# Editing a minibinder against a CysQ family nucleotidase

The target is a 3'(2'),5'-bisphosphate nucleotidase CysQ family protein from Methylocystaceae.

Target sequence: MTVDAVDARLLNELARLCVEAGRTILDVYEAESIAVRAKDDRSPVTEADERAEAILISGLAALFPHVPVIAEEASSRDGAPSSAPKTFLLVDPLDGTREFIARNGEFTVNVGLVSGGVPVAGCVHAPALGATWIGATGLG

Starting binder sequence: MKTYTAQAARDEDGDEVVIFAERDRVAALIISNGKPRAQIFPGRARSVDDLKRKFPEEWRRLKQ

Here is the predicted structure of the unmutated complex.
């Protein structure tokens, strides 16, 4: 029996991780509805982003122990990213800063599993909407 | 039980886009400047061409 790198069980765990990160974002998001907003040197967006990132990095290391989580600059425009691993994870803990500030609920937690330069699996979680999209291109 | 369906498609710029076609809304994920960017679309779609045709504003936001 061959075990695929990404299966339904692993996707379920990834979704749970993204939901957990999203819950942390909501904690900051809801606190901002009653908090003083005079502190510009550490914005609520930055705090939410950092808390969610910590959860995602730790959880992804556990779920994908042999897959590095790397910086978003892996695909450079000035040349080939020759040092980039074949398979890696990319994370955006809080996508939609304008949506977060506008409080319209459409900000997301994004995780992408990249192999051969293309995303092959991913999760998009909108915590304020209670919605999660997740899947892999080989499932299904 | 949650669906795990995702479709990979290449857009006209050569960017690889993954579409998560679920329920009443679609989300798309793209790698942009080393980040996994996503856009939630306000309805269903079955392809990149469908997304661009039905939801051009959301498509533009994804690609910016």
């Amino acid at each position: 029996m061959t075990v695929d790198a990404v299966d339904a069980r692993l996707l379920n765990e990834l979704a749970r991780l993204c939901v957990e990160a999203g819950r942390t974002i909501l904690d900051v998001y809801e606190a901002e509805s009653i908090a003083v907003r005079a502190k510009d040197d550490r914005s609520p967006v930055t705090e939410a982003d950092e808390r969610a990132e910590a959860i995602l990095i730790s959880g992804l290391a556990a779920l994908f122990p042999h897959v590095p989580v790397i910086a978003e600059e892996a695909s450079s425009r000035d040349g080939a990213p020759s040092s980039a691993p074949k398979t890696f994870l990319l994370v955006d803990p809080l996508d939609g800063t304008r949506e977060f500030i506008a409080r319209n609920g459409e900000f997301t937690v994004n995780v992408g599993l990249v192999s051969g330069g293309v995303p092959v699996a991913g999760c998009v979680h909108a915590p304020a909407l209670g919605a999660t999209w997740i899947g892999a291109t080989g499932l299904g | 039980m949650k669906t795990y369906t995702a479709q990979a498609a290449r857009d006209e710029d050569g960017d690889e886009v993954v579409i998560f076609a679920e329920r009443d809304r679609v989300a798309a994920l793209i790698i942009s400047n080393g980040k996994p960017r996503a856009q939630i679309f306000p309805g269903r779609a079955r392809s990149v061409d469908d997304l661009k045709r039905k939801f051009p504003e959301e498509w533009r936001r994804l690609k910016q």

Structures and outcomes alike are computed, not measured, so every change in binding reflects how a predictive model judges that variant's interface.

## Round 1: Phe20→Gln

Phe20→Gln, in the binder's second strand, underperforms the starting design, our first reference, by a wide margin in silico. The phenyl ring lies against target Gly122, Val124, Trp133, Ile134 and Gly135. Glutamine retains the Trp133 and Ile134 contacts and hydrogen-bonds to the Gly122 backbone, while binder Tyr4 loses several contacts. One polar bond is apparently poor compensation for a ring covering a largely nonpolar patch.

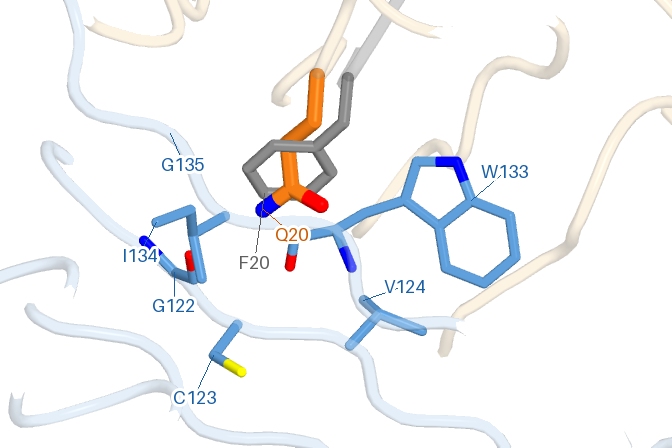
Phe20→Gln beside target Gly122, Val124 and Trp133, with the old side chain gray, the new one orange and target residues blue. These views use one predicted model apiece and draw its polar contacts as dashes; some don't hold up in repeat predictions, and the text doesn't count them.

## Round 2: Phe20→Val

With Phe20→Val, the design underperforms the reference in silico. Valine is hydrophobic but short, reaching only Trp133 and Ile134 of the target, and binder Tyr4 loses its backbone hydrogen bond to target Ala136. The site seems to need size as well as nonpolar character, and Phe20 stays.

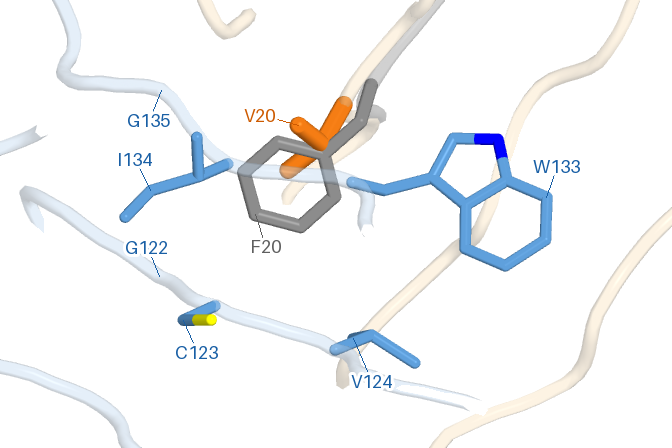
Phe20→Val with target Val124, Trp133 and Ile134.

## Round 3: Glu16→Phe

Glu16→Phe, also in the second strand, runs about level with the reference in silico and is not kept. Both side chains rest on target Val118 and Pro119. Since an acid and an aromatic ring serve equally, this contact probably depends little on side-chain chemistry.

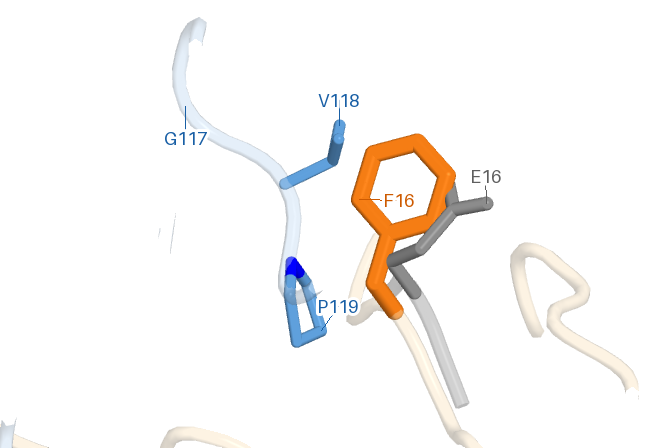
Glu16→Phe with target Val118 and Pro119.

## Round 4: Asn33→Trp and Pro36→Tyr

Together, Asn33→Trp in a binder loop and Pro36→Tyr in the fourth strand underperform the reference in silico. Asn33 only grazes target Glu72 and Glu73, whereas tryptophan settles against Gly79 and Ala80. Tyrosine keeps proline's contacts with target Leu90, Val91 and Asp92, but exchanges the Asn110 contact and hydrogen bond for a bond to the Gly112 backbone.

Binder Arg25 also loses its backbone bond to target Trp133. The two large rings may shift the binder's seating, though neither can be blamed alone. Both edits are dropped.

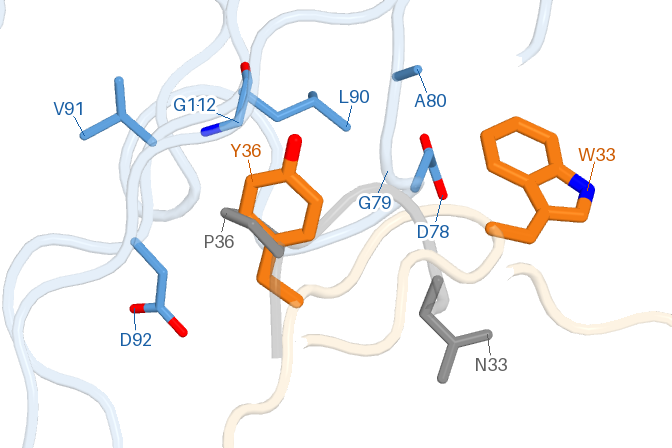
Asn33→Trp and Pro36→Tyr with target Gly79, Ala80, Leu90 and Gly112.

## Round 5: Phe20→Ile and Ala27→Val

The pair Phe20→Ile and Ala27→Val underperforms the reference heavily in silico. In the reference, Ala27 of the third strand shares target Val124 and Trp133 with Phe20. The variant cannot be placed on the target with confidence, so its contacts are unknown. Losing the ring is a plausible cause, but crowding by valine could contribute, and neither edit is kept.

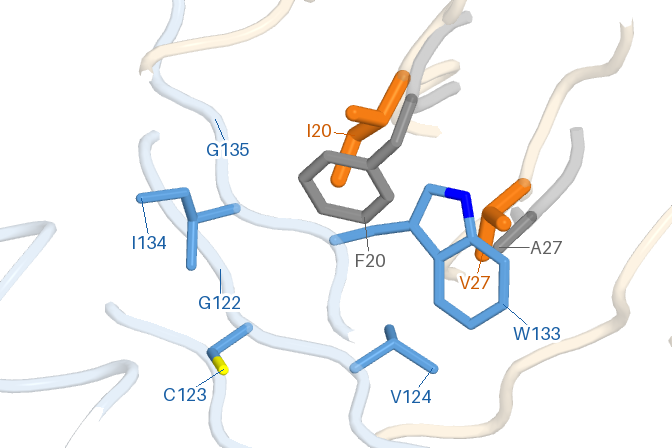
Phe20→Ile and Ala27→Val with target Val124 and Trp133.

## Round 6: Ile31→Gln

In silico, Ile31→Gln in the third strand underperforms the reference. Isoleucine spans a hydrophobic cluster formed by target Leu90, Val114 and Pro119, of which glutamine touches only Leu90. A polar amide probably suits these hydrocarbon side chains poorly, so Ile31 remains.

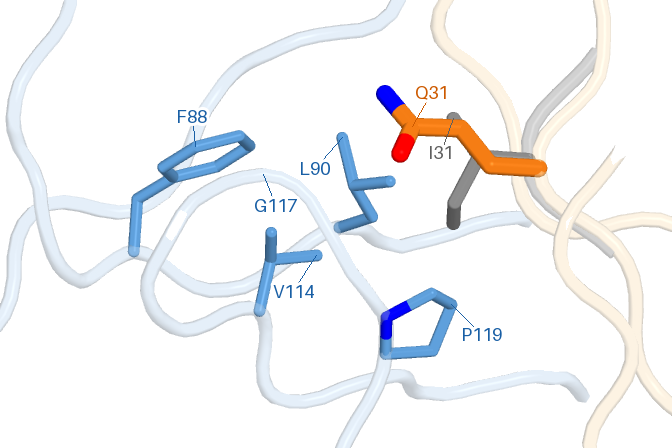
Ile31→Gln with target Leu90, Val114 and Pro119.

## Round 7: Gln7→Phe and Phe20→Asn

Combining Gln7→Phe with Phe20→Asn gives a design that underperforms in silico and leaves the reference unchanged. Gln7, in the first strand, has no stable partner, and its replacement merely brushes target Thr137. Asn20 retains only Trp133 from the ring's patch, and binder Tyr4 loses its hydrogen bonds to target Asn12 and Ala136. Earlier rounds make position 20 the likelier cause, although this pair does not isolate it.

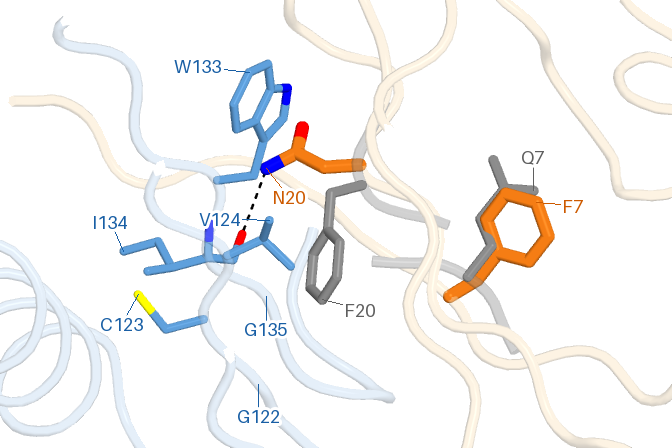
Gln7→Phe and Phe20→Asn, shown with target Gly122, Val124 and Trp133.

## Round 8: Glu22→Arg and Lys35→Arg

Glu22→Arg in a loop and Lys35→Arg in the fourth strand leave performance essentially unchanged in silico. Arg22 keeps the contact with target Trp133, adds Ala131 and hydrogen-bonds to the Thr132 backbone. Arg35 forms salt bridges with target Glu72 and Asp92, which lysine hardly reaches. Such bonds compete with water, which may be why they bring no net gain. Neither edit is carried forward.

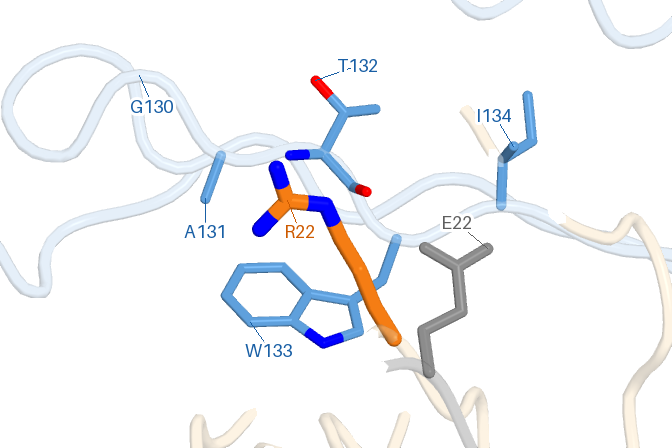
Glu22→Arg with target Ala131, Thr132 and Trp133.

## Round 9: Tyr4→Leu and Pro36→Leu

With Tyr4→Leu in the N-terminal loop and Pro36→Leu, the design outperforms the reference in silico and replaces it. Leu4 keeps tyrosine's contacts with target Ala8 and Leu11 and its backbone bond to Ala136, while giving up Asn12 and Ile134. Leu36 still touches target Leu90 and Asn110 and gains Val111, but loses Val91, Asp92 and the hydrogen bond to Asn110.

Nearby, binder Leu29 picks up target Asn110 and Gly122. Flexible aliphatic side chains may fit these surfaces better than rigid rings, but the credit belongs to the pair.

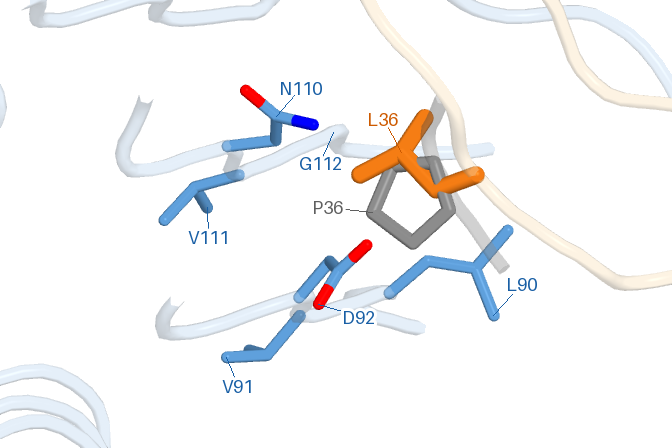
Pro36→Leu with target Leu90, Asn110 and Val111.

## Round 10: Arg37→Lys

Arg37→Lys, in the fourth strand, roughly matches the reference in silico and is not adopted. Arginine forms a salt bridge with target Asp95, while lysine only skims Asp95 and Asn110. The bridge seems dispensable, at least while the positive charge remains.

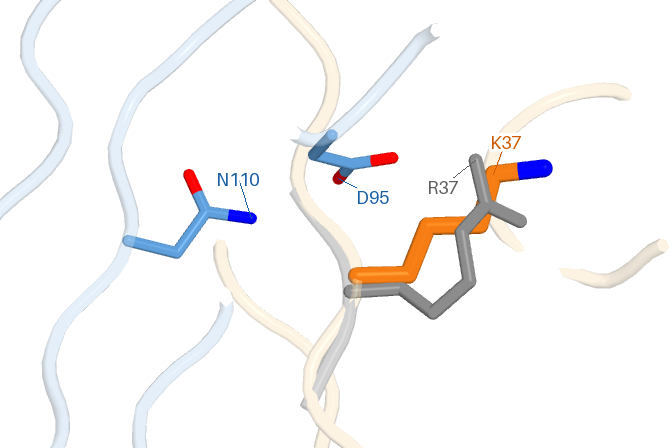
Arg37→Lys with target Asp95 and Asn110.

## Round 11: Ala38→Lys

One residue along, Ala38→Lys underperforms the reference sharply in silico. Alanine sits against target Val124 and hydrogen-bonds through its backbone to Asp95. Lysine keeps that bond, adds others to the backbones of target Asp95 and Glu106, and touches Thr108 and Asn110, but leaves Val124. Binder Arg37 loses its salt bridge too.

Despite the new contacts, a long charged chain probably fits badly where a methyl group sits comfortably. Ala38 stays.

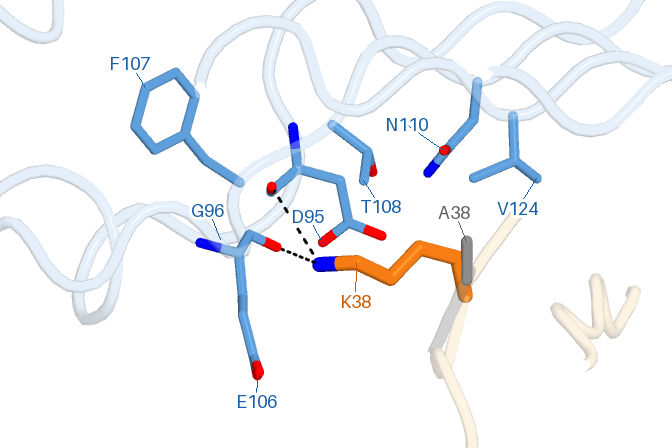
Ala38→Lys with target Asp95, Glu106, Thr108 and Val124.

## Round 12: Asn33→Lys

The loop edit Asn33→Lys outperforms the reference in silico and is carried forward. Asparagine makes only glancing contact with target Ser75 and Ser76 in this complex, and lysine has no lasting partner at all. The contacts do not explain the gain.

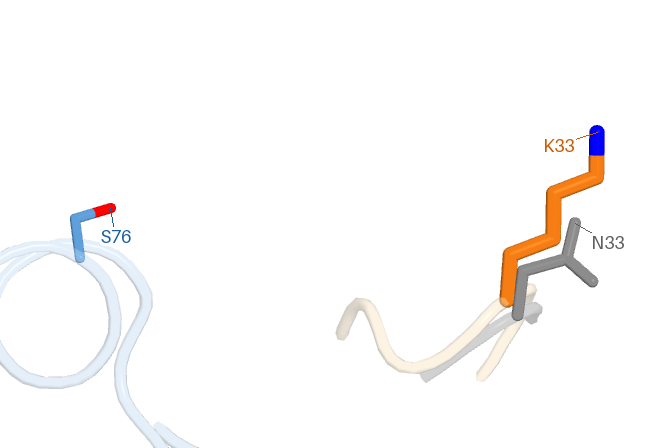
Asn33→Lys near target Ser76.

## Round 13: Thr3→Ile and Val26→Ser

Thr3→Ile in the N-terminal loop, paired with Val26→Ser in the third strand, outperforms in silico and gives a new reference. Threonine has no steady partner, whereas isoleucine lies against Ala8 and Leu11 on a target helix. Position 26 barely meets target Trp133 in either form.

Binder Leu4 and Glu22 now engage Trp133, although Arg25 loses its backbone bond to it. The added hydrophobic contact at position 3 is a reasonable explanation, but the edits are not tested separately.

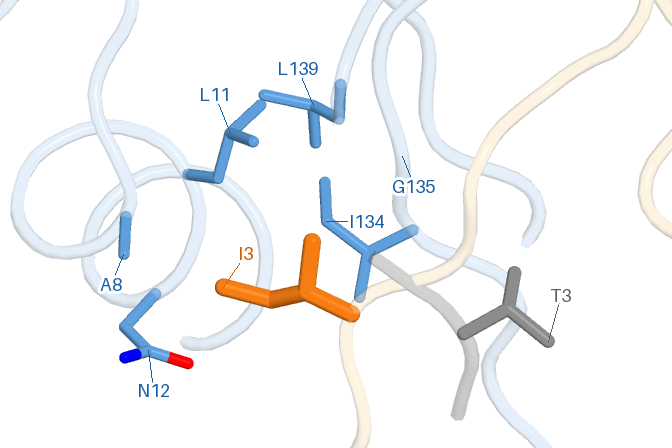
Thr3→Ile with target Ala8 and Leu11.

## Round 14: Leu4→Glu

Leu4→Glu underperforms the reference in silico and is discarded. Leucine now rests on target Trp133 and pairs its backbone with Ile134 and Ala136. Glutamate keeps only the Ile134 bond, and binder Thr5 loses its hydrogen bond to the backbone of target Leu139. The nonpolar side chain probably helps hold this segment where its backbone can pair.

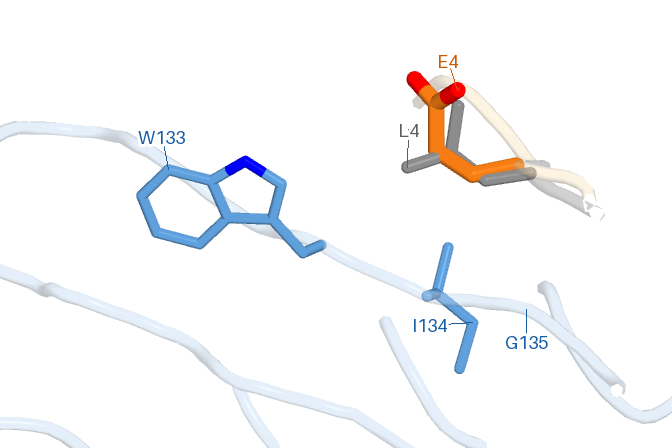
Leu4→Glu with target Trp133, Ile134 and Gly135.

## Round 15: Phe20→Asn

On its own, Phe20→Asn greatly underperforms the current reference in silico. The ring's contacts with target Gly122, Trp133, Ile134 and Gly135 give way to a hydrogen bond with the Ile134 backbone. Binder Leu4 and Ala6 both lose their backbone bonds to target Ala136, suggesting that the ring also steadies the N-terminal segment. Phe20 is retained.

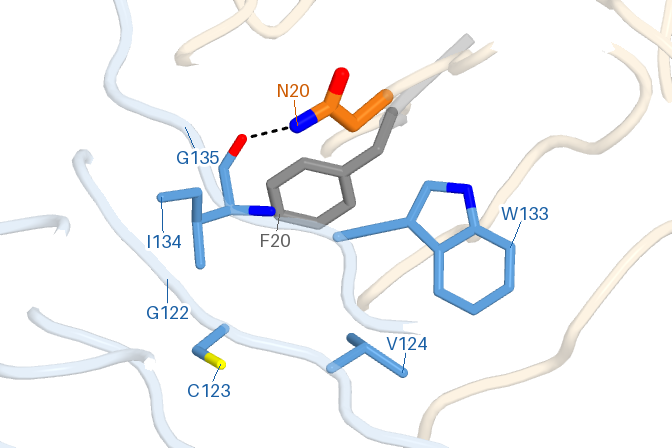
Phe20→Asn with target Gly122, Trp133, Ile134 and Gly135.

## Round 16: Arg25→Met and Ile31→Leu

Two third-strand edits, Arg25→Met and Ile31→Leu, perform on a par with the reference in silico and are not kept. Methionine lies on target Trp133 as arginine does, and restores the backbone bond to it. Leucine keeps target Leu90 and Pro119 and regains Val114. Both offer hydrocarbon surface much like the residues they replace, which may explain the tie.

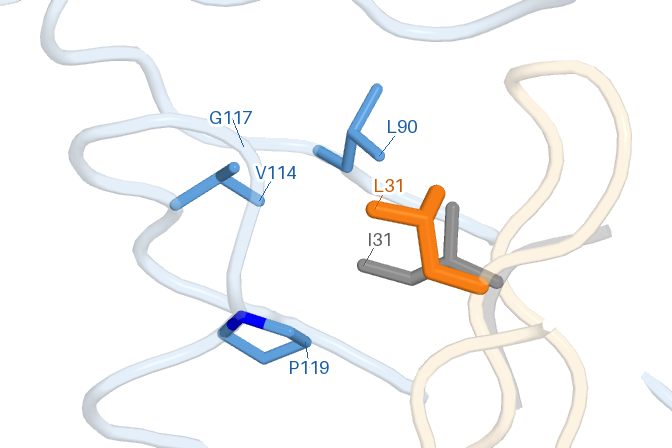
Ile31→Leu with target Leu90, Val114 and Pro119.

## Round 17: Leu4→Glu and Phe20→Tyr

When Leu4→Glu is joined by Phe20→Tyr, the design underperforms by a large margin in silico, and the reference stands. Glu4 again loses target Trp133 and Ala136. Tyrosine preserves the ring's contacts and hydrogen-bonds to the backbone of target Gly122, but binder Leu29 loses Gly122 and Ala6 loses its bond to Ala136.

The drop exceeds that of Leu4→Glu alone, so the added hydroxyl appears costly in this background, perhaps through crowding.

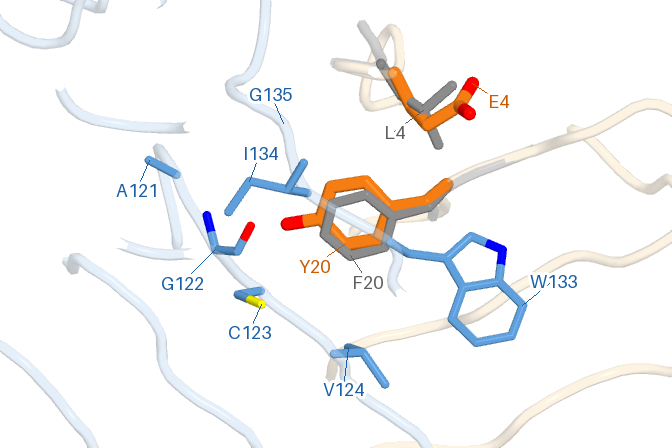
Leu4→Glu and Phe20→Tyr, shown with target Gly122, Trp133 and Ile134.

## The best design and what the target wants

The best design is the reference from round 13. It carries Thr3→Ile, Tyr4→Leu, Val26→Ser, Asn33→Lys and Pro36→Leu, and far outperforms the start in silico, with a confidently predicted interface.

Final binder sequence: MKILTAQAARDEDGDEVVIFAERDRSAALIISKGKLRAQIFPGRARSVDDLKRKFPEEWRRLKQ

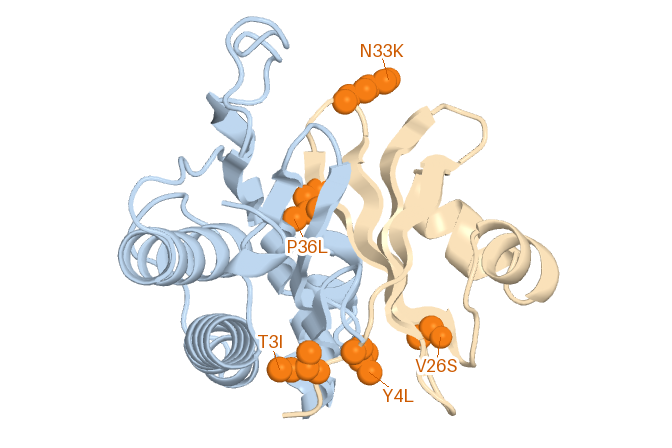
The whole final complex, with the target pale blue, the binder pale orange and side chains that differ from the start as orange spheres.

The predictions favor a hydrophobic binder face against the target's strands, centered on Phe20 over target Gly122 and Trp133 through Gly135. Every variant replacing that phenylalanine fares worse, whether with a polar, aliphatic or hydroxyl-bearing residue, though some carry a second edit.

Around this center, they favor aliphatic side chains: binder Ile3 on target Ala8 and Leu11, Leu4 on Trp133, isoleucine or leucine at position 31 on Leu90 and Pro119, and Leu36 on Leu90 and Val111. The support for Ile3 and Leu36 comes from paired edits. Small residues appear to suit binder positions 27 and 38 beside target Val124, with the clearer evidence at 38.

Binder positions 16, 22, 25, 35 and 37 tolerate the replacements tried, and extra salt bridges bring no predicted benefit. Lysine is favored at 33 without an evident structural reason. The predictions argue against glutamate at 4, glutamine at 31, lysine at 38, and any trade of close nonpolar packing for an additional hydrogen bond.